The target is a DUF721 domain-containing protein from Acidimicrobiales, and the binder is a nanobody (VHH) of 122 residues.

Target sequence: MPWTPLPDPNGPPPTNLGDVLPLVVEGLGAPSVDVLVLVHERWPEVVGEEVAGHARPLGIDGSTLKVAAESPTWASHIRWSEAEIVARLSVLLGRDEVSSVAVRVARN

Starting binder sequence: QLQLVESGGGLVQAGGSLRLSCTASGFGNEAGWFRQGPGKEREFVASIRVDDGGTYYADSVKGRFTISRDNAKNTLYLQMNSLKSEDTAVYYCATLEERPVGEGGNVRKVYWGKGTRVTVSS

Predicted complex (target, then binder):
């Protein structure tokens, strides 16, 4: 006898790996893995080509992207660009996980 | 809600000068000028920190443009000299307000003016 664990043929499809990853992040309070990967691998797309050579990601804390800028001038660029950086991340991820940017000046 | 109104835009020949003004109900932590040329994205032009007067300029305008403020009049200025056709744009006044939230974070909000048009003819 074939087994039929799905009693509703109009119900949702079976869970795949993509559906599990967001739940793990929320359960642990850590940022999602794909956000961390995207920030490090696609940094110029996150902050813009001009800024990318003068700043680096420090990590993500909650919904805040942490950034080190090489000078006060570059820190200023990042502060004015917060909404754009957040929007670029939302587009790249296809969802809203980062809502703010924290920047500090740090020597490279 | 902060309100900002720009003025001083117009038609000017290349090599000429204009001074833009922005009157505001108040300025947050920084105030600045942005511009959007035809068919282009809005870009940073210049900013000034309200507390210490530090100024920052886009490379394309350094040495030609000067940002300043008159605290008594709640007015921001952009002196634009040696204008080029590439400077043709709608110029926006903006202010950046920061508020600390929670542990180690800040919330930032940018307030925008309606813009004033600058056309540089050759």
């Amino acid at each position: 006898m074939p087994w039929t664990p799905l009693p509703d043929p109009n119900g949702p499809p079976p869970t795949n790996l993509g559906d599990v990853l967001p739940l793990v992040v929320e359960g642990l309070g850590a940022p999602s893995v794909d956000v961390l990967v995207l920030v490090h691998e696609r940094w110029p797309e996150v902050v813009g080509e001009e800024v990318a050579g003068h700043a680096r990601p420090l990590g993500i804390d909650g919904s805040t992207l942490k950034v080190a800028a090489e000078s006060p001038t570059w820190a200023s660029h990042i502060r004015w660009s917060e909404a754009e950086i957040v929007a670029r991340l939302s587009v790249l991820l296809g969802r809203d996980e980062v809502s703010s940017v924290a920047v500090r000046v740090a020597r490279n | 809600q902060l309100q900002l109104v720009e003025s001083g835009g117009g038609l000017v020949q290349a090599g000429g000068s204009l001074r833009l003004s922005c009157t505001a109900s108040g300025f947050g932590n920084e105030a600045g000028w942005f511009r959007q040329g035809p068919g282009k994205e809005r870009e940073f032009v210049a900013s000034i920190r309200v507390d210490d007067g530090g100024t920052y300029y886009a490379d394309s305008v350094k040495g030609r443009f000067t940002i300043s403020r008159d605290n008594a009049k709640n007015t921001l200025y952009l002196q634009m000299n040696s204008l080029k056709s590439e400077d043709t744009a709608v110029y926006y006044c903006a202010t950046l307000e920061e508020r600390p939230v929670g542990e180690g974070g800040n919330v930032r909000k940018v307030y925008w003016g309606k813009g004033t048009r600058v056309t540089v003819s050759s």

The site comprises target Pro72, Thr73, Ser76, His77, Arg79, Trp80 and Glu82 in helices, Thr64, Ser100 and Val101 in strands, and Glu50, Ser63 and Ser99 in loops. All mutations are in the binder, which is numbered sequentially rather than by an antibody scheme. None of these nanobodies has been made or assayed; all structures and outcomes are computed.

## Trial 1

Together, p.Thr95Leu and p.Leu96Phe are expected to reduce affinity relative to the start. Originally, binder Leu96 rests against target Arg79 and Trp80, and binder Thr95 grazes that tryptophan. The variant cannot be placed reliably, possibly because the larger side chains do not fit, and the starting design is retained.

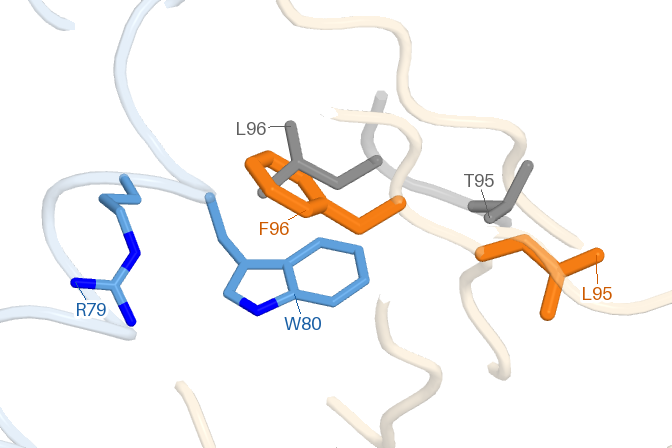
Mutations p.Leu96Phe and p.Thr95Leu beside target Arg79 and Trp80, with old side chains gray, new ones orange and target residues blue. In every panel, a dashed line is a polar contact in that particular model; the text goes by what most predictions agree on, which may be fewer bonds.

## Trial 2

Combining p.Thr95Ser with p.Val110Leu gives a poorer predicted binder than the start, and neither is kept. Binder Val110 originally lies against target Trp80, whereas the variant has no dependable binding geometry. The longer leucine may crowd the ring, but its effect cannot be separated from that of the serine.

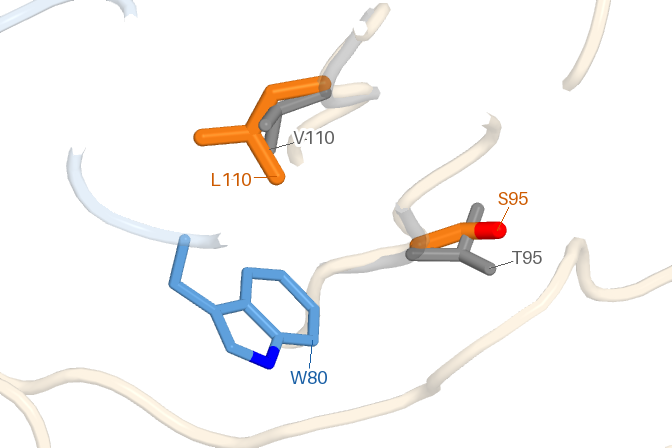
Mutations p.Val110Leu and p.Thr95Ser near target Trp80, with the variant superimposed on the earlier pose.

## Trial 3

The pair p.Gly28Tyr and p.Gly105Arg is expected to enhance affinity and is carried forward. Neither glycine has a stable target contact, nor does the new tyrosine, but binder Arg105 hydrogen-bonds to target Ser99. The nanobody also shifts, gaining hydrogen bonds from binder Ser47 to target Ser76 and from the binder Arg108 backbone to target Glu82. Some of the benefit may therefore be indirect.

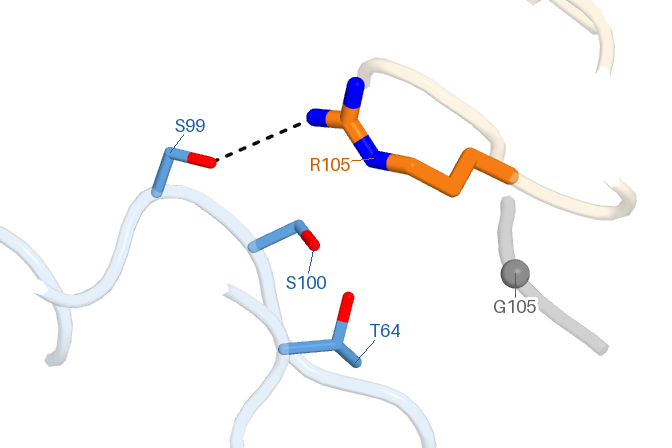
Mutation p.Gly105Arg with target Thr64, Ser99 and Ser100.

## Trial 4

With p.Leu96Phe and p.Val110Leu, the nanobody is a far poorer predicted binder than the best design so far. Both original side chains contact target Trp80, and enlarging them leaves the binding orientation uncertain. Binder Thr95 is unchanged this time, which strengthens the inference that space around the tryptophan is tight.

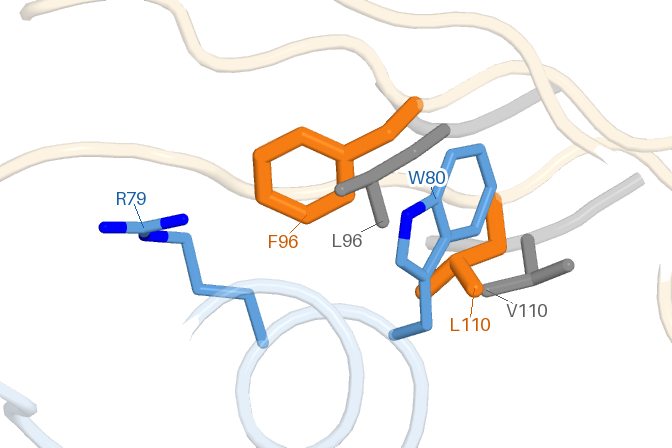
Mutations p.Leu96Phe and p.Val110Leu with target Arg79 and Trp80.

## Trial 5

Introducing p.Tyr28Phe and p.Lys109Asn is expected to reduce affinity, so both are dropped. Neither position consistently touches the target before or after. Elsewhere, binder Phe44 meets target Thr73, while binder Arg108 loses its backbone hydrogen bond to target Glu82. The contacts offer no direct explanation.

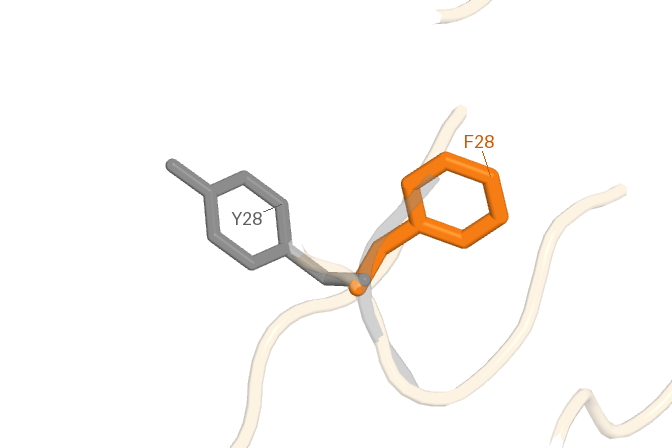
Mutation p.Tyr28Phe, with the earlier binder superimposed on the new pose and no target residue near enough to draw.

## Trial 6

On its own, p.Ser47Arg yields a poorer predicted binder. Binder Ser47 hydrogen-bonds to target Ser76 and touches target Trp80; arginine does both and also reaches target His77 and the backbone of target Thr73. However, the binder moves, its Glu30 loses a salt bridge to target Arg79, and its Arg108 approaches that same positive charge. These costs appear to outweigh the added contacts, and serine stays.

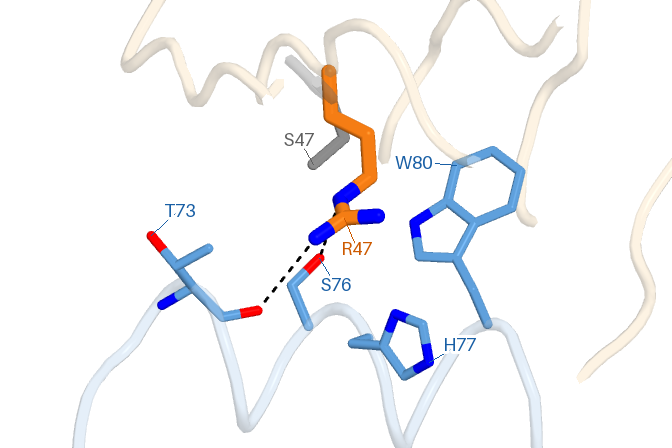
Mutation p.Ser47Arg with target Thr73, Ser76, His77 and Trp80.

## Trial 7

The variant carrying p.Asn106Ile and p.Val110Ile is a better predicted binder and becomes the best design so far. Binder position 106 still only brushes target Glu82 and Ser100, and binder Ile110, β-branched like valine, still meets target Trp80. A potentially repulsive approach of binder Glu43 to target Glu50 disappears, but so does the binder Arg108 backbone bond to target Glu82. The source of the gain is unclear.

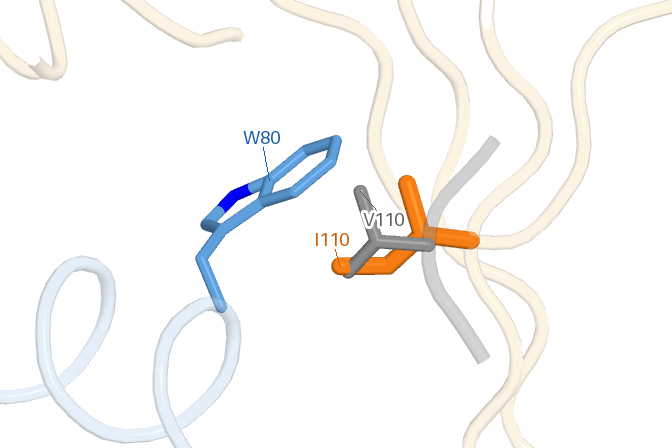
Mutation p.Val110Ile beside target Trp80.

## Trial 8

Mutations p.Gly32His and p.Arg108Tyr are expected to reduce affinity greatly. Binder Arg108 lies along target Arg79 and Glu82, forms a salt bridge with the latter and hydrogen-bonds to the backbone of target Val101. Tyrosine cannot supply that charge, and histidine adds bulk where binder Gly32 skims target Trp80. Either could explain why no reliable complex is obtained, and both are discarded.

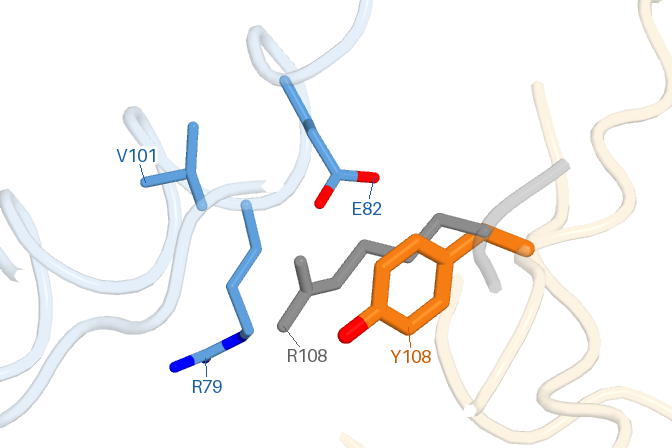
Mutation p.Arg108Tyr with target Arg79, Glu82 and Val101, the variant overlaid on the earlier pose.

## Trial 9

Pairing p.Gly54Ser with the reversion p.Ile110Val is expected to enhance affinity, and both are adopted. Binder position 54 makes no persistent target contact in either form, and position 110 stays against target Trp80. The gains lie elsewhere: binder Arg105 hydrogen-bonds to target Ser63 and Ser99, and binder Arg108 recovers its backbone bond to target Glu82. Neither mutation can be credited alone.

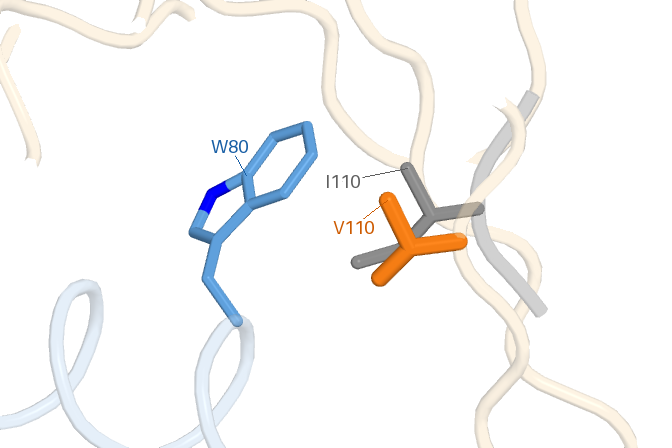
Mutation p.Ile110Val beside target Trp80.

## Trial 10

The single mutation p.Arg49Met produces a better predicted binder and is retained. Binder Arg49 holds a positive charge near target Arg79, whereas neutral methionine makes only glancing contact with it. Relief of repulsion is the likely benefit. Binder Phe44 also settles against target Trp80, although binder Arg105 loses its bond to target Ser99.

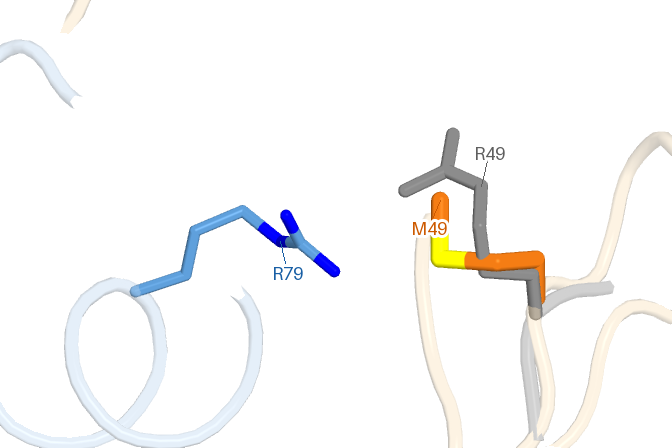
Mutation p.Arg49Met beside target Arg79.

## Trial 11

Applied together, p.Glu30Ile and p.Thr95Val make a much poorer predicted binder than the best design so far. Binder Glu30 hydrogen-bonds to target Ser76 and Trp80 and pairs with the charge of target Arg79; isoleucine keeps only the packing against the tryptophan. Binder position 95 remains marginal to the interface. The lost polar network is a plausible cause, despite a new salt bridge from binder Glu98 to target Arg79, but the valine may contribute.

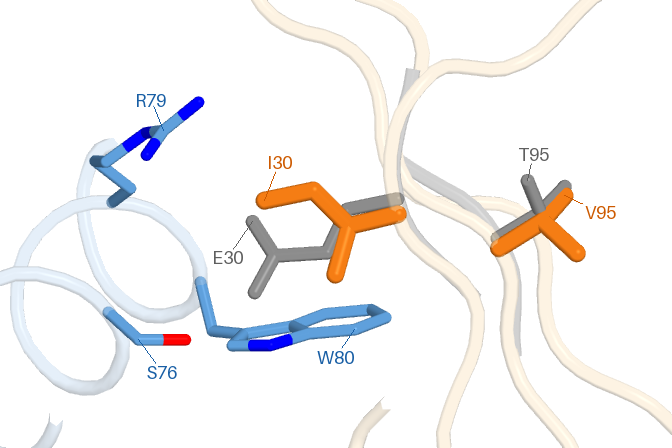
Mutations p.Glu30Ile and p.Thr95Val with target Ser76, Arg79 and Trp80.

## Trial 12

The combination of p.Glu30Asp and p.Tyr56Trp is expected to reduce affinity sharply and is set aside. The shorter binder Asp30 preserves the bonds to target Arg79 and Trp80 but not to target Ser76. Binder Trp56 covers target Pro72, Thr73 and Ser76 as tyrosine does. Salt bridges appear elsewhere, while binder Arg108 loses its backbone bond to target Glu82. Reach at position 30 may matter, as may ring size at position 56.

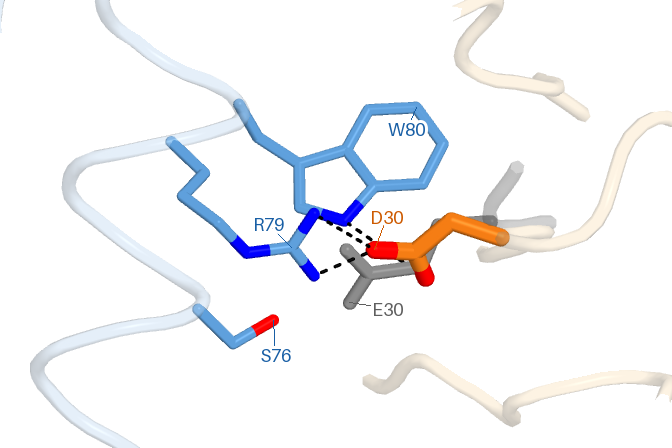
Mutation p.Glu30Asp with target Ser76, Arg79 and Trp80.

## Trial 13

With p.Gly32Tyr and p.Thr95Phe, predicted binding is far poorer, and neither is kept. Binder Gly32 and Thr95 are small residues at the fringe of target Trp80. With aromatic rings at both positions, the nanobody has no trustworthy placement, perhaps through crowding of the interface or of its own fold.

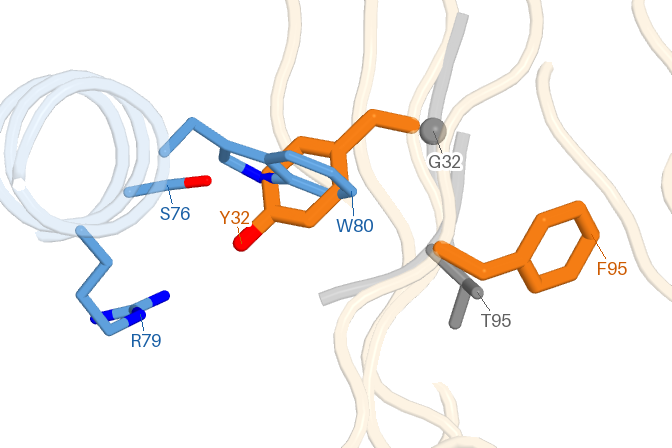
Mutations p.Gly32Tyr and p.Thr95Phe with target Ser76, Arg79 and Trp80, the variant overlaid on the earlier pose.

## Trial 14

Alone, p.Tyr56Asp is expected to reduce affinity substantially, so tyrosine remains. Its ring spans target Pro72, Thr73 and Ser76, whereas aspartate touches only the threonine. Binder Glu30 also loses its salt bridge, binder Ser47 its hydrogen bond, and binder Phe44 its contact with target Trp80. The broad aromatic surface probably helps seat the neighboring interface.

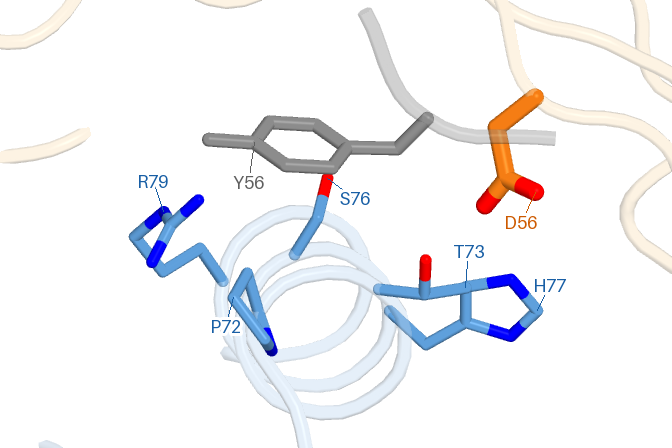
Mutation p.Tyr56Asp with target Pro72, Thr73, Ser76, His77 and Arg79.

## Trial 15

Repeated on the best design so far, p.Ser47Arg gives a far poorer predicted binder. Arginine keeps serine's contacts with target Ser76 and Trp80 and adds a hydrogen bond to target His77. The binder again moves, separating its Tyr56 from target Pro72 and Ser76, and its Phe44 from target Trp80. As in trial 6, the long side chain seems to fit only by displacing other contacts.

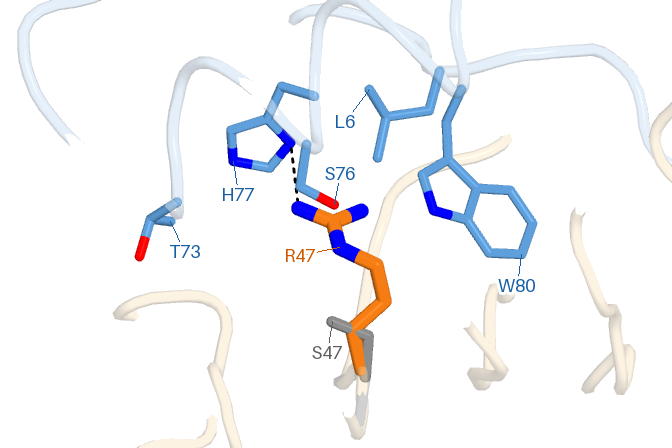
Mutation p.Ser47Arg with target Thr73, Ser76, His77 and Trp80, the earlier binder overlaid on the new pose.

## Trial 16

Mutations p.Ala94Leu and p.Leu96Ile are expected to reduce affinity greatly and are not adopted. Both positions still contact target Trp80, and binder Ile96 still meets target Arg79. Binder Arg108 loses its backbone bond to target Glu82, but that loss is tolerated in trial 7. The contacts do not account for so large an effect.

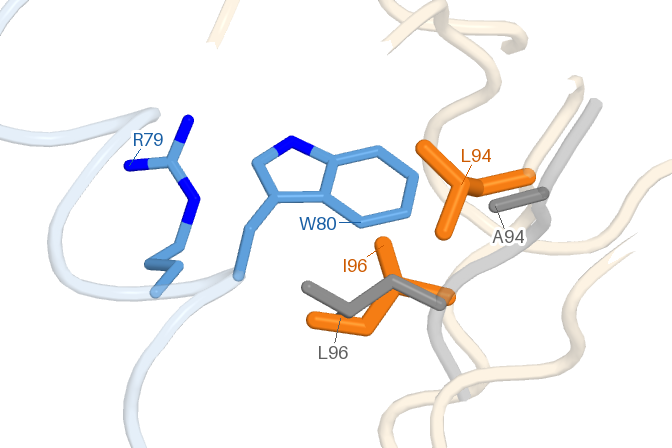
Mutations p.Leu96Ile and p.Ala94Leu with target Arg79 and Trp80.

## Final design and interface preferences

The best design overall comes from trial 10 and is a far better predicted binder than the start, with a confidently modelled interface. It carries p.Gly28Tyr, p.Arg49Met, p.Gly54Ser, p.Gly105Arg and p.Asn106Ile.

Final binder sequence: QLQLVESGGGLVQAGGSLRLSCTASGFYNEAGWFRQGPGKEREFVASIMVDDGSTYYADSVKGRFTISRDNAKNTLYLQMNSLKSEDTAVYYCATLEERPVGEGRIVRKVYWGKGTRVTVSS

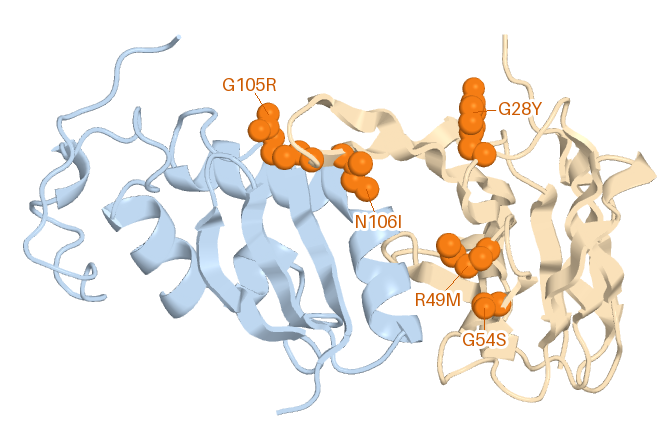
The final complex, with the target pale blue, the binder pale orange and side chains that differ from the start as orange spheres.

The predictions favor a close-fitting, largely hydrophobic surface around target Trp80, built from binder Phe34, Phe44, Ala94, Leu96 and valine or isoleucine at 110. Complementary charges flank it: binder Glu30 pairs with target Arg79 while hydrogen-bonding to target Ser76 and Trp80, and binder Arg108 pairs with target Glu82. They also favor a small, polar serine at binder position 47, tyrosine at 56 across target Pro72, Thr73 and Ser76, and neutral methionine at 49.

The predictions disfavor arginine at binder positions 47 and 49 and aspartate at 56. Less certainly, because the evidence comes from paired mutations, they argue against replacing binder Glu30, Leu96 or Arg108, placing leucine at 110, or adding bulk at 32, 94 or 95 near target Trp80.